Student: Which surface of the target, a deoxyribosyltransferase, does this 64-residue minibinder cover?

Target sequence: MGRNGLTIYLAGKMGGLSDSEMKQWRNLLKSELEKYSDMANYKTNVVSPCDYFNFNEQRYQSEQEIMKFDLSLVKNSDIVIVNTNGLSSSIGSIIEVYEAWKNDIPVIAYDENGDYKTIHPWLKCCITRADSCVIDICEYIKDFYMR

Starting binder: MEELREEVRRLYFRMREAHGLPPPDYDALERASKEEMLAALEELKQLPGSRAKIEELRERVRAA

In silico complex, binder last:
């Protein structure tokens, strides 16, 4: 065996956002994380809810089914990255951040637009570290978790 | 100033690479003036993913 791997869950506001607003930062982060894991010879599995809620597949009948599925993905992650854009208004993302904290899963805030300073102090207590650009996020993860 | 120049140069090279843009000349911003650093940061504002970092650096460059 001996292979090293990470599962990284991407949390962030989706409701009320355009497809671009919802996906652009996730795609950028996924692409950069994959580059860093390739350099470190790690296998990284980046999990994004955007990949599961597509168009023609209506496989659930309630919000509870979605919530339980997403929370199971969070609990099986090694790291959660949460985008702070509109986080205070995203109850789903807040629940995911708390779930990670409760399960001792590190939560890294991607504070690309500077909203971290305005989120509730209790939510900050669930966050291990915040960085404001994708490069710094990826370097931190490489340095601390891809050893 | 030297450390700040290195930070601006690093961000400039790495954010362009992250967005699939052509790399700058290898010596770009190596001896950048304050004005040149501010221009590079303004150019980077067109790229998503680093707005807060760019503003932080811009403030530091202006104060230097």
């Amino acid at each position: 065996m001996g292979r090293n791997g990470l599962t990284i869950y991407l949390a962030g506001k989706m409701g009320g956002l355009s497809d671009s607003e919802m996906k652009q930062w996730r795609n950028l982060l996924k692409s950069e994380l994959e580059k860093y894991s390739d350099m470190a010879n790690y296998k990284t599995n980046v999990v994004s809810p955007c990949d599961y809620f597509n168009f023609n597949e209506q496989r659930y009948q309630s919000e509870q089914e979605i919530m339980k599925f997403d929370l199971s993905l969070v609990k099986n992650s090694d790291i959660v990255i949460v985008n702070t854009n509109g986080l205070s208004s995203s109850i789903g993302s807040i629940i995911e951040v708390y779930e990670a904290w409760k399960n001792d899963i590190p939560v890294i805030a991607y504070d690309e637009n500077g909203d971290y300073k305005t989120i509730h102090p209790w939510l900050k207590c669930c966050i291990t570290r915040a960085d404001s650009c994708v490069i710094d996020i990826c370097e931190y993860i490489k340095d601390f978790y891809m050893r | 100033m030297e450390e700040l120049r290195e930070e601006v140069r690093r961000l400039y090279f790495r954010m362009r690479e992250a967005h699939g843009l052509p790399p700058p000349d290898y010596d770009a911003l190596e001896r950048a003036s304050k004005e040149e650093m501010l221009a590079a940061l303004e150019e980077l504002k067109q790229l998503p993913g680093s707005r807060a970092k760019i503003e932080e650096l811009r403030e530091r460059v202006r104060a230097a």

Tutor: It covers a patch of helices and neighbouring loops, where acidic side chains surround the target's hydrophobic Leu28, Val134 and Ile135. The binder meets it with helix 1, the start of helix 3 and the loop just before that. All structures and outcomes here come from computation, not measurement.

Student: What does R14Y+R51E do in the first round?

Tutor: Predicted binding is greatly reduced. Binder Arg14, in helix 1, normally pairs with target Glu139, hydrogen-bonds to Tyr36 and rests against Ile135. Binder Arg51, in helix 3, hydrogen-bonds to target Asn113 and the Glu112 backbone. The variant cannot be placed reliably; making it more negative probably suits this acidic surface poorly.

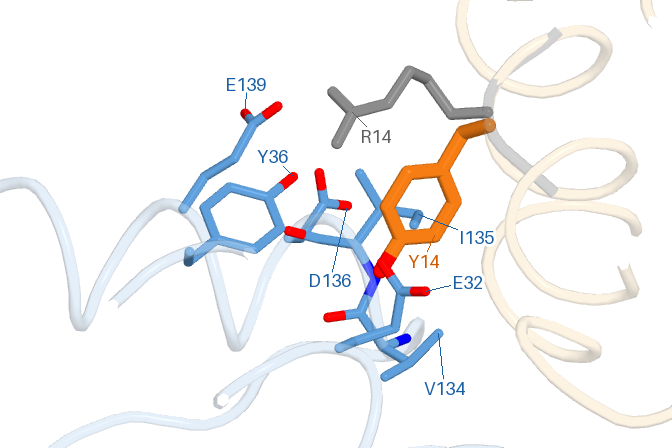
R14Y overlaid on the earlier pose, with the old side chain gray, the new one orange, and target residues including Tyr36, Ile135 and Glu139 blue. Throughout, dashed lines are the polar contacts of just the one model drawn; the discussion ignores those that don't recur across predictions.

Student: And R14H+S50R?

Tutor: Predicted affinity decreases sharply, leaving no dependable pose. Histidine is shorter than arginine and mostly neutral, so it probably loses the salt bridge to target Glu139. Arginine may also crowd the loop site where binder Ser50 grazes target Glu112, Ser132 and Cys133.

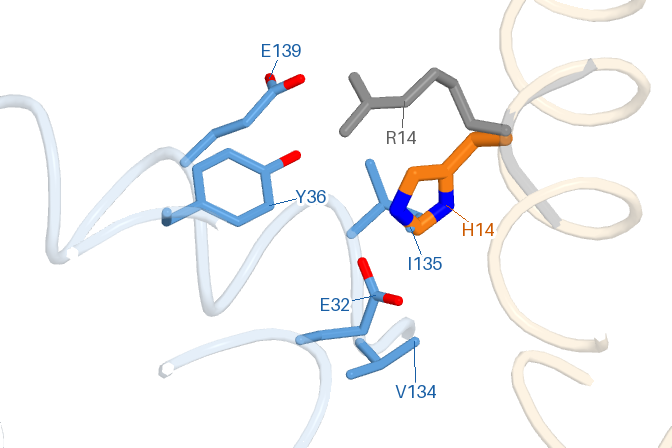
R14H on the earlier pose, near target Tyr36 and Glu139.

Student: How does A18Y+R51Q fare?

Tutor: Predicted affinity is far lower, and the placement is uncertain. Binder Ala18 in helix 1 sits against target Glu32, where a tyrosine ring may not fit. Glutamine at binder position 51 also removes a positive charge, so either mutation could be responsible.

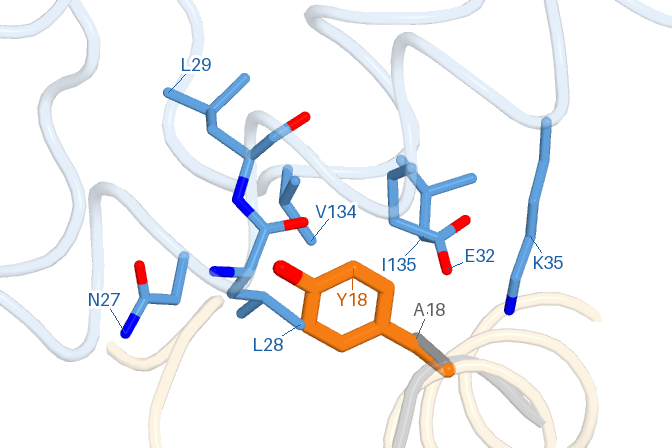
A18Y on the earlier pose, among target Leu28, Glu32 and Lys35.

Student: What about H19F alone?

Tutor: It is expected to reduce affinity greatly. Binder His19 in helix 1 leans on target Leu28. Phenylalanine would seem a reasonable partner for leucine, yet no convincing complex emerges, and the contacts don't explain why.

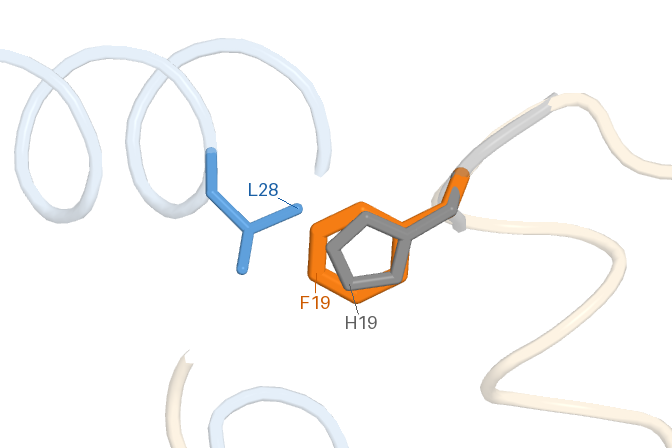
H19F on the earlier pose, beside target Leu28.

Student: And R14V?

Tutor: Predicted binding is severely reduced, with no settled pose. Valine is hydrophobic like target Ile135, but cannot replace the polar bonds to Tyr36 and Glu139. This single mutation shows that binder Arg14 matters, probably for both reach and charge.

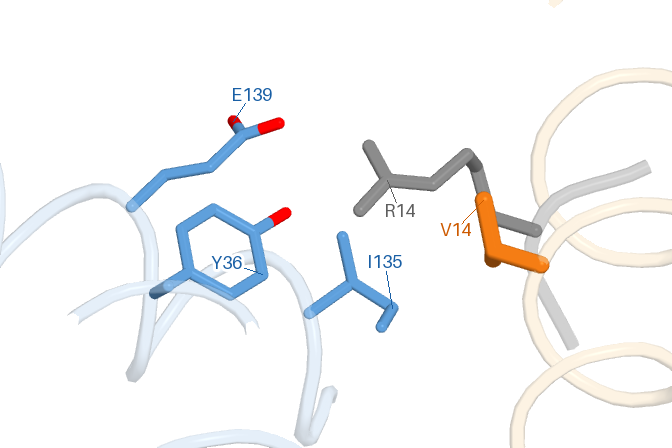
R14V with target Tyr36, Ile135 and Glu139.

Student: What happens with P48L+A52L?

Tutor: Predicted affinity decreases steeply. The binder's loop residue Pro48 touches target Gln24, while binder Ala52 touches target Asn113 and bonds backbone to backbone with Glu112. The leucines' contacts are uncertain, but they may loosen the loop or crowd the start of helix 3.

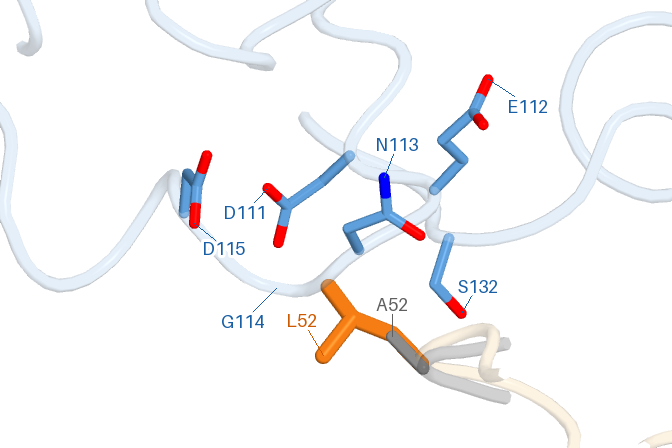
A52L on the earlier pose, near target Glu112 and Asn113.

Student: What does A18S+R31G give?

Tutor: Predicted binding is improved, making this the best design so far. Binder Ser18 stays small and hydrogen-bonds to target Glu32, which alanine only rested against. Binder loop position 31 has no lasting target contact before or after. Elsewhere, binder Ser50 gains hydrogen bonds to target Tyr110 and Val134, while binder Met15 loses its packing and Gly49 its bond to Tyr110. Neither mutation can take the credit alone.

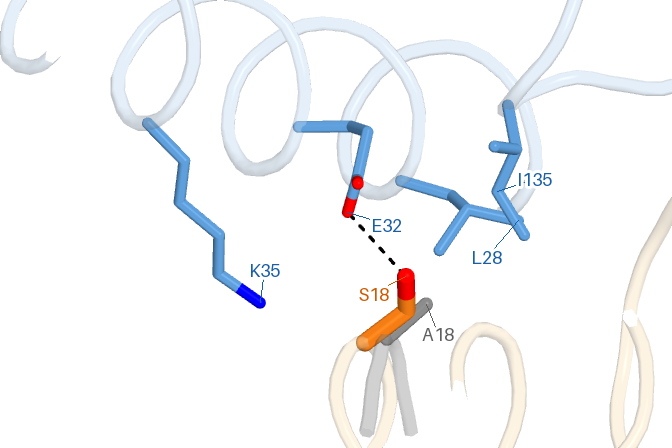
A18S with target Leu28, Glu32, Lys35 and Ile135.

Student: With both carried forward, what does K53R do?

Tutor: Predicted affinity increases, so it is kept too. In this background, binder Lys53 in helix 3 lies against target Ser132 and Cys133, with a backbone hydrogen bond to Ser132. Arginine preserves these and adds salt bridges to target Asp131 and Asp136. Its broad guanidinium group plausibly spans the two carboxylates better than lysine's amine.

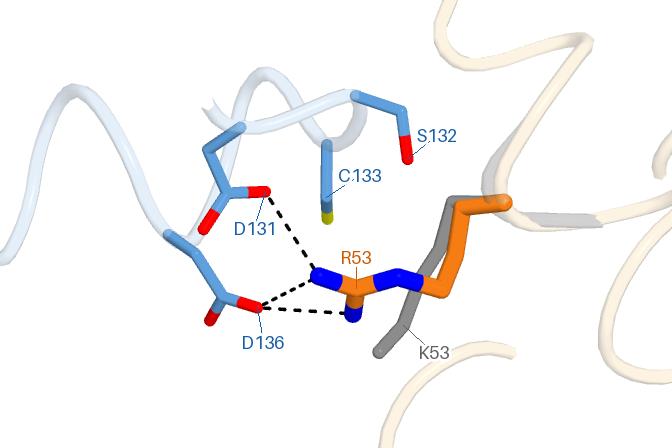
K53R with target Asp131, Ser132, Cys133 and Asp136.

Student: And H19F+R53L on that design?

Tutor: Predicted affinity is much lower, without a trustworthy pose. Leucine cannot form binder Arg53's salt bridges to the target aspartates, and H19F, beside target Leu28, is already unfavorable alone.

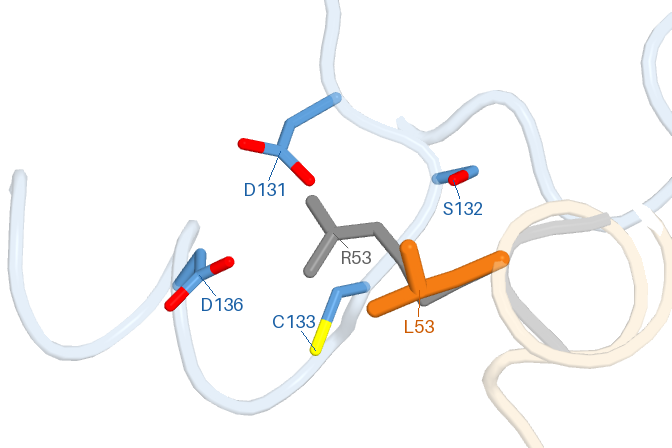
R53L on the earlier pose, facing target Asp131 and Asp136.

Student: How about S18A+S50W?

Tutor: The pair is expected to reduce affinity substantially. Alanine gives up the hydrogen bond to target Glu32. Binder Ser50 bonds through its backbone to target Tyr110 and through its hydroxyl to the Val134 backbone, a snug arrangement that tryptophan probably disrupts. The new contacts are unresolved.

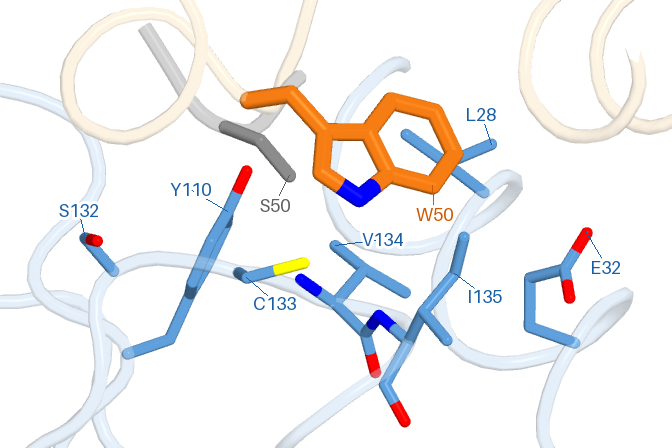
S50W among target Tyr110, Cys133 and Val134.

Student: What comes of S50I+R51P?

Tutor: Predicted binding is heavily reduced, and the binder finds no clear position. Isoleucine lacks the hydroxyl that reaches target Val134. Proline has no amide hydrogen and restricts the chain, so it may break binder Arg51's backbone pairing with target Glu112.

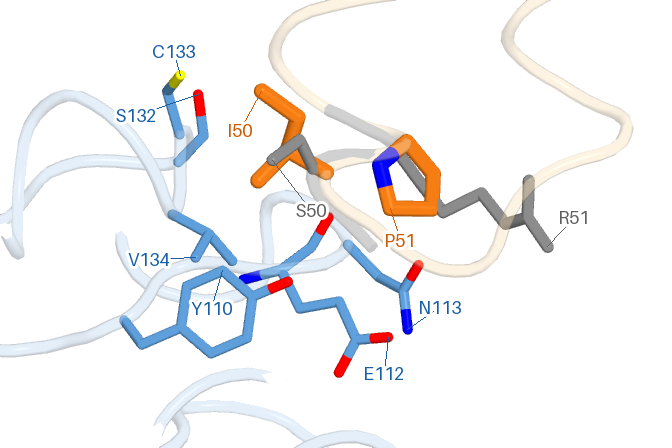
S50I+R51P on the earlier pose, near target Tyr110, Glu112 and Val134.

Student: And R10Y+R14V?

Tutor: Predicted affinity decreases greatly, with no reliable placement. Binder Arg10 in helix 1 forms salt bridges with target Asp136 and Glu139, and binder Arg14 shares Glu139. Both charges go, but R14V is damaging alone, so this says little about Tyr10.

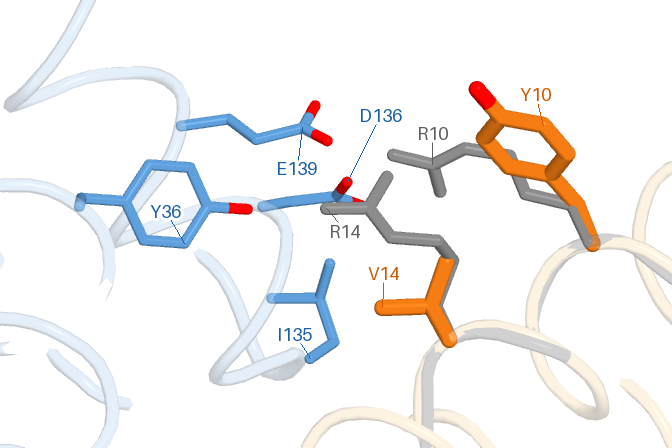
R10Y+R14V on the earlier pose, opposite target Tyr36, Asp136 and Glu139.

Student: What about R10L+E17V?

Tutor: Predicted affinity is again far lower. Leucine offers no polar group to target Asp136 or Glu139. Binder Glu17 only brushes target Lys35, though a branched valine might weaken helix 1. With the pose uncertain, both explanations are tentative.

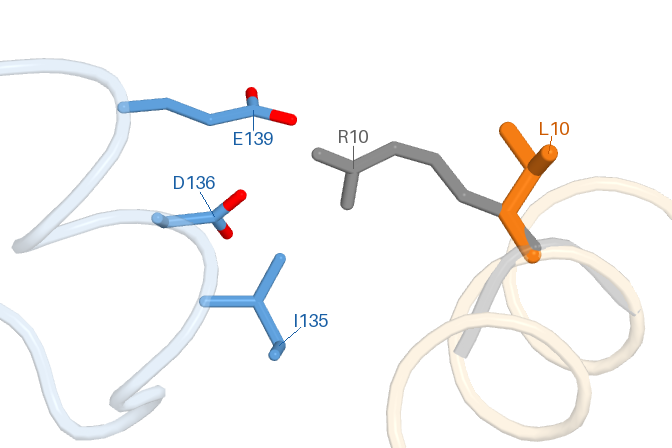
R10L on the earlier pose, near target Asp136 and Glu139.

Student: How does the round with R14L+S18Q go?

Tutor: Predicted binding is strongly reduced, and no clear complex forms in the model. Leucine cannot reproduce binder Arg14's bonds to target Tyr36 and Glu139. Glutamine can hydrogen-bond, but may be too long for serine's place beside target Glu32.

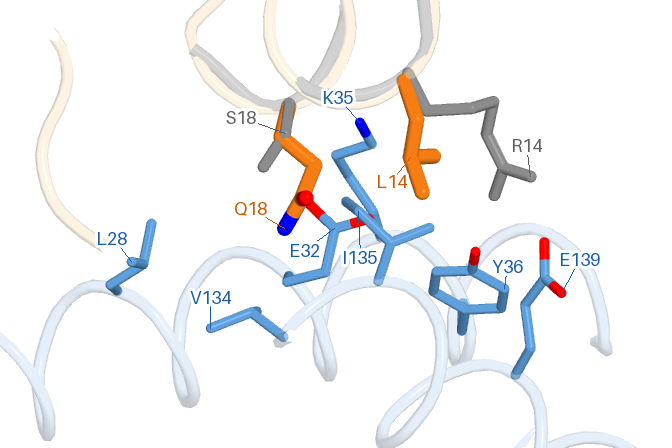
R14L+S18Q on the earlier pose, with target Glu32, Tyr36 and Glu139.

Student: And A64R?

Tutor: It is expected to reduce affinity sharply. Neither residue at the binder's C-terminus keeps contact with the target. Elsewhere, binder Ser50 and Arg51 lose their hydrogen bonds to target Tyr110, Val134 and Glu112. Instead, binder Gly49 bonds to target Val134, and binder Met15 and Ser50 touch target Ile135 and Cys133, respectively. That shift may be the cost, though the contacts don't explain how a remote mutation causes it.

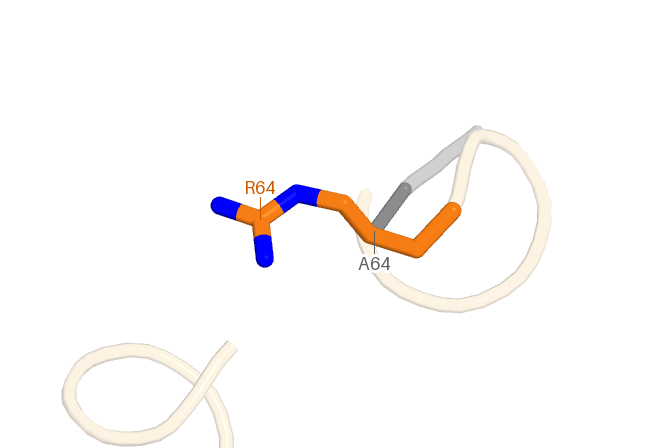
A64R, with no target residue near enough to draw.

Student: What does P48Y+G49F do?

Tutor: Predicted affinity decreases by a wide margin, leaving the pose undefined. Binder Pro48 meets target Gln24, and binder Gly49 skims target Leu28, Tyr110 and Glu112. Proline and glycine have unusual backbone preferences, so two aromatic replacements probably distort this loop.

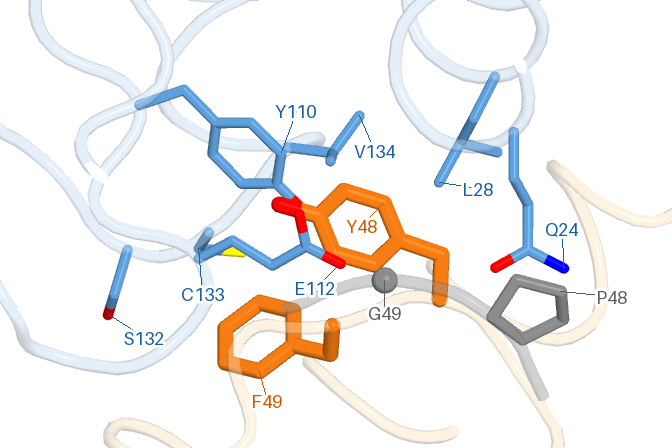
P48Y+G49F on the earlier pose, near target Gln24, Leu28 and Tyr110.

Student: And R10Y+S18A?

Tutor: Predicted affinity is higher, and this becomes the best design so far. Binder Tyr10 trades arginine's salt bridges for a hydrogen bond to target Asp136. Binder Ala18 loses the bond to target Glu32 and makes only light contact, while binder Met15 settles back against target Val134 and Ile135. That hydrophobic packing may outweigh the polar losses, although the two mutations' shares are unknown. Serine at position 18 is evidently dispensable here.

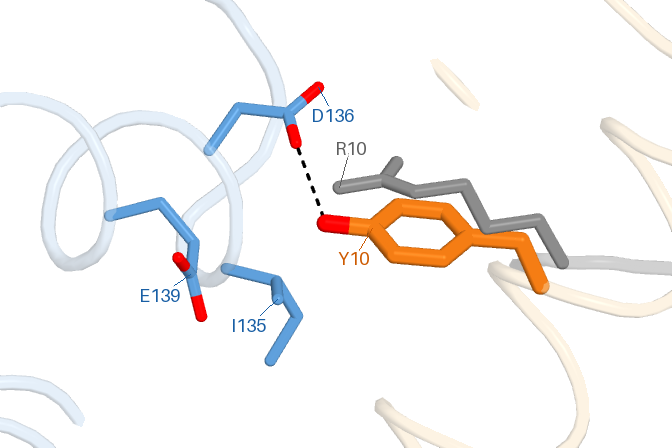
R10Y with target Ile135, Asp136 and Glu139.

Student: From there, what about H19F+S50A?

Tutor: Predicted binding is greatly reduced. Binder Phe19 still touches target Leu28, but binder Ala50 rests on target Cys133 without serine's hydrogen bonds to Tyr110 and Val134. Binder Arg51 and Glu17 lose backbone bonds, and Met15 leaves target Val134. New contacts from binder Ala18, Pro48 and Gly49 apparently don't compensate. Since H19F is harmful alone, the lost hydroxyl may not be the cause.

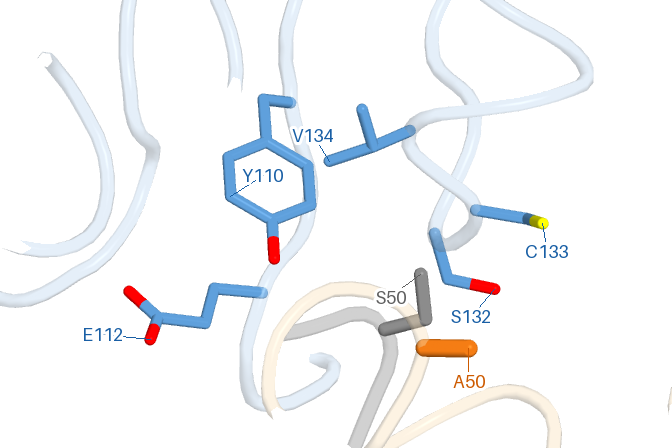
S50A with target Tyr110, Cys133 and Val134.

Student: And S50H+R51H?

Tutor: Predicted affinity is much lower, with no credible placement. A ring probably fits poorly in binder Ser50's site by target Tyr110 and Val134, and might also pull binder residue 51 from its backbone partner, target Glu112.

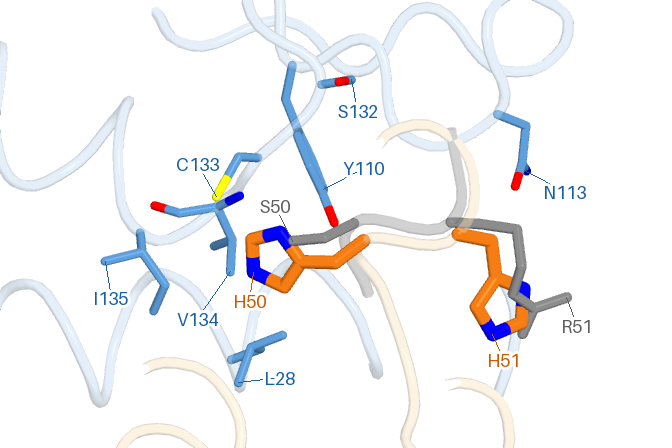
S50H+R51H on the earlier pose, near target Tyr110, Asn113 and Val134.

Student: Which design is best overall?

Tutor: The one carrying R10Y+R31G+K53R, with position 18 back to alanine. Its predicted affinity is far higher than the starting binder's, and its interface is modelled with confidence.

Final binder: MEELREEVRYLYFRMREAHGLPPPDYDALEGASKEEMLAALEELKQLPGSRARIEELRERVRAA

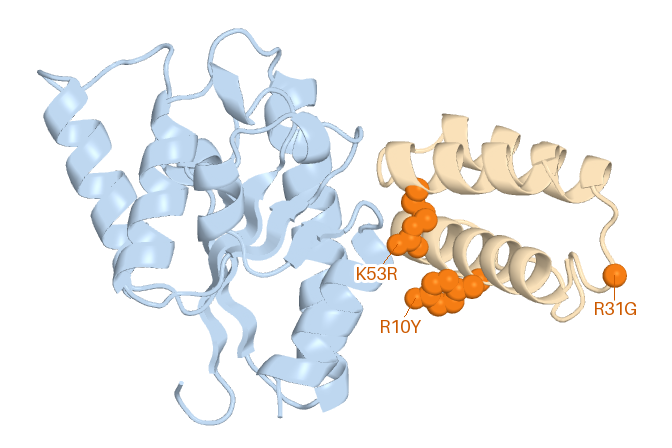
The final complex, with the target pale blue, the binder pale orange and side chains that differ from the start as orange spheres.

Student: So what does this target want from a binder?

Tutor: The predictions favor arginines facing its acidic residues: binder Arg14 reaches target Glu32 and Glu139 in the final design, and binder Arg53 reaches target Asp131 and Asp136. Along binder helix 1, they favor a hydrogen-bond donor such as tyrosine at 10, a small residue at 18, and Met15 and His19 against the target's hydrophobic patch.

They also favor keeping binder Pro48, Gly49 and Ser50, with Arg51 and Ala52 pairing through their backbones with target Glu112. They argue against bulk at binder positions 48 to 50, replacing Arg14, phenylalanine at 19 and arginine at 64. Much of the evidence, especially for the loop, comes from paired mutations, so those individual preferences remain inferences.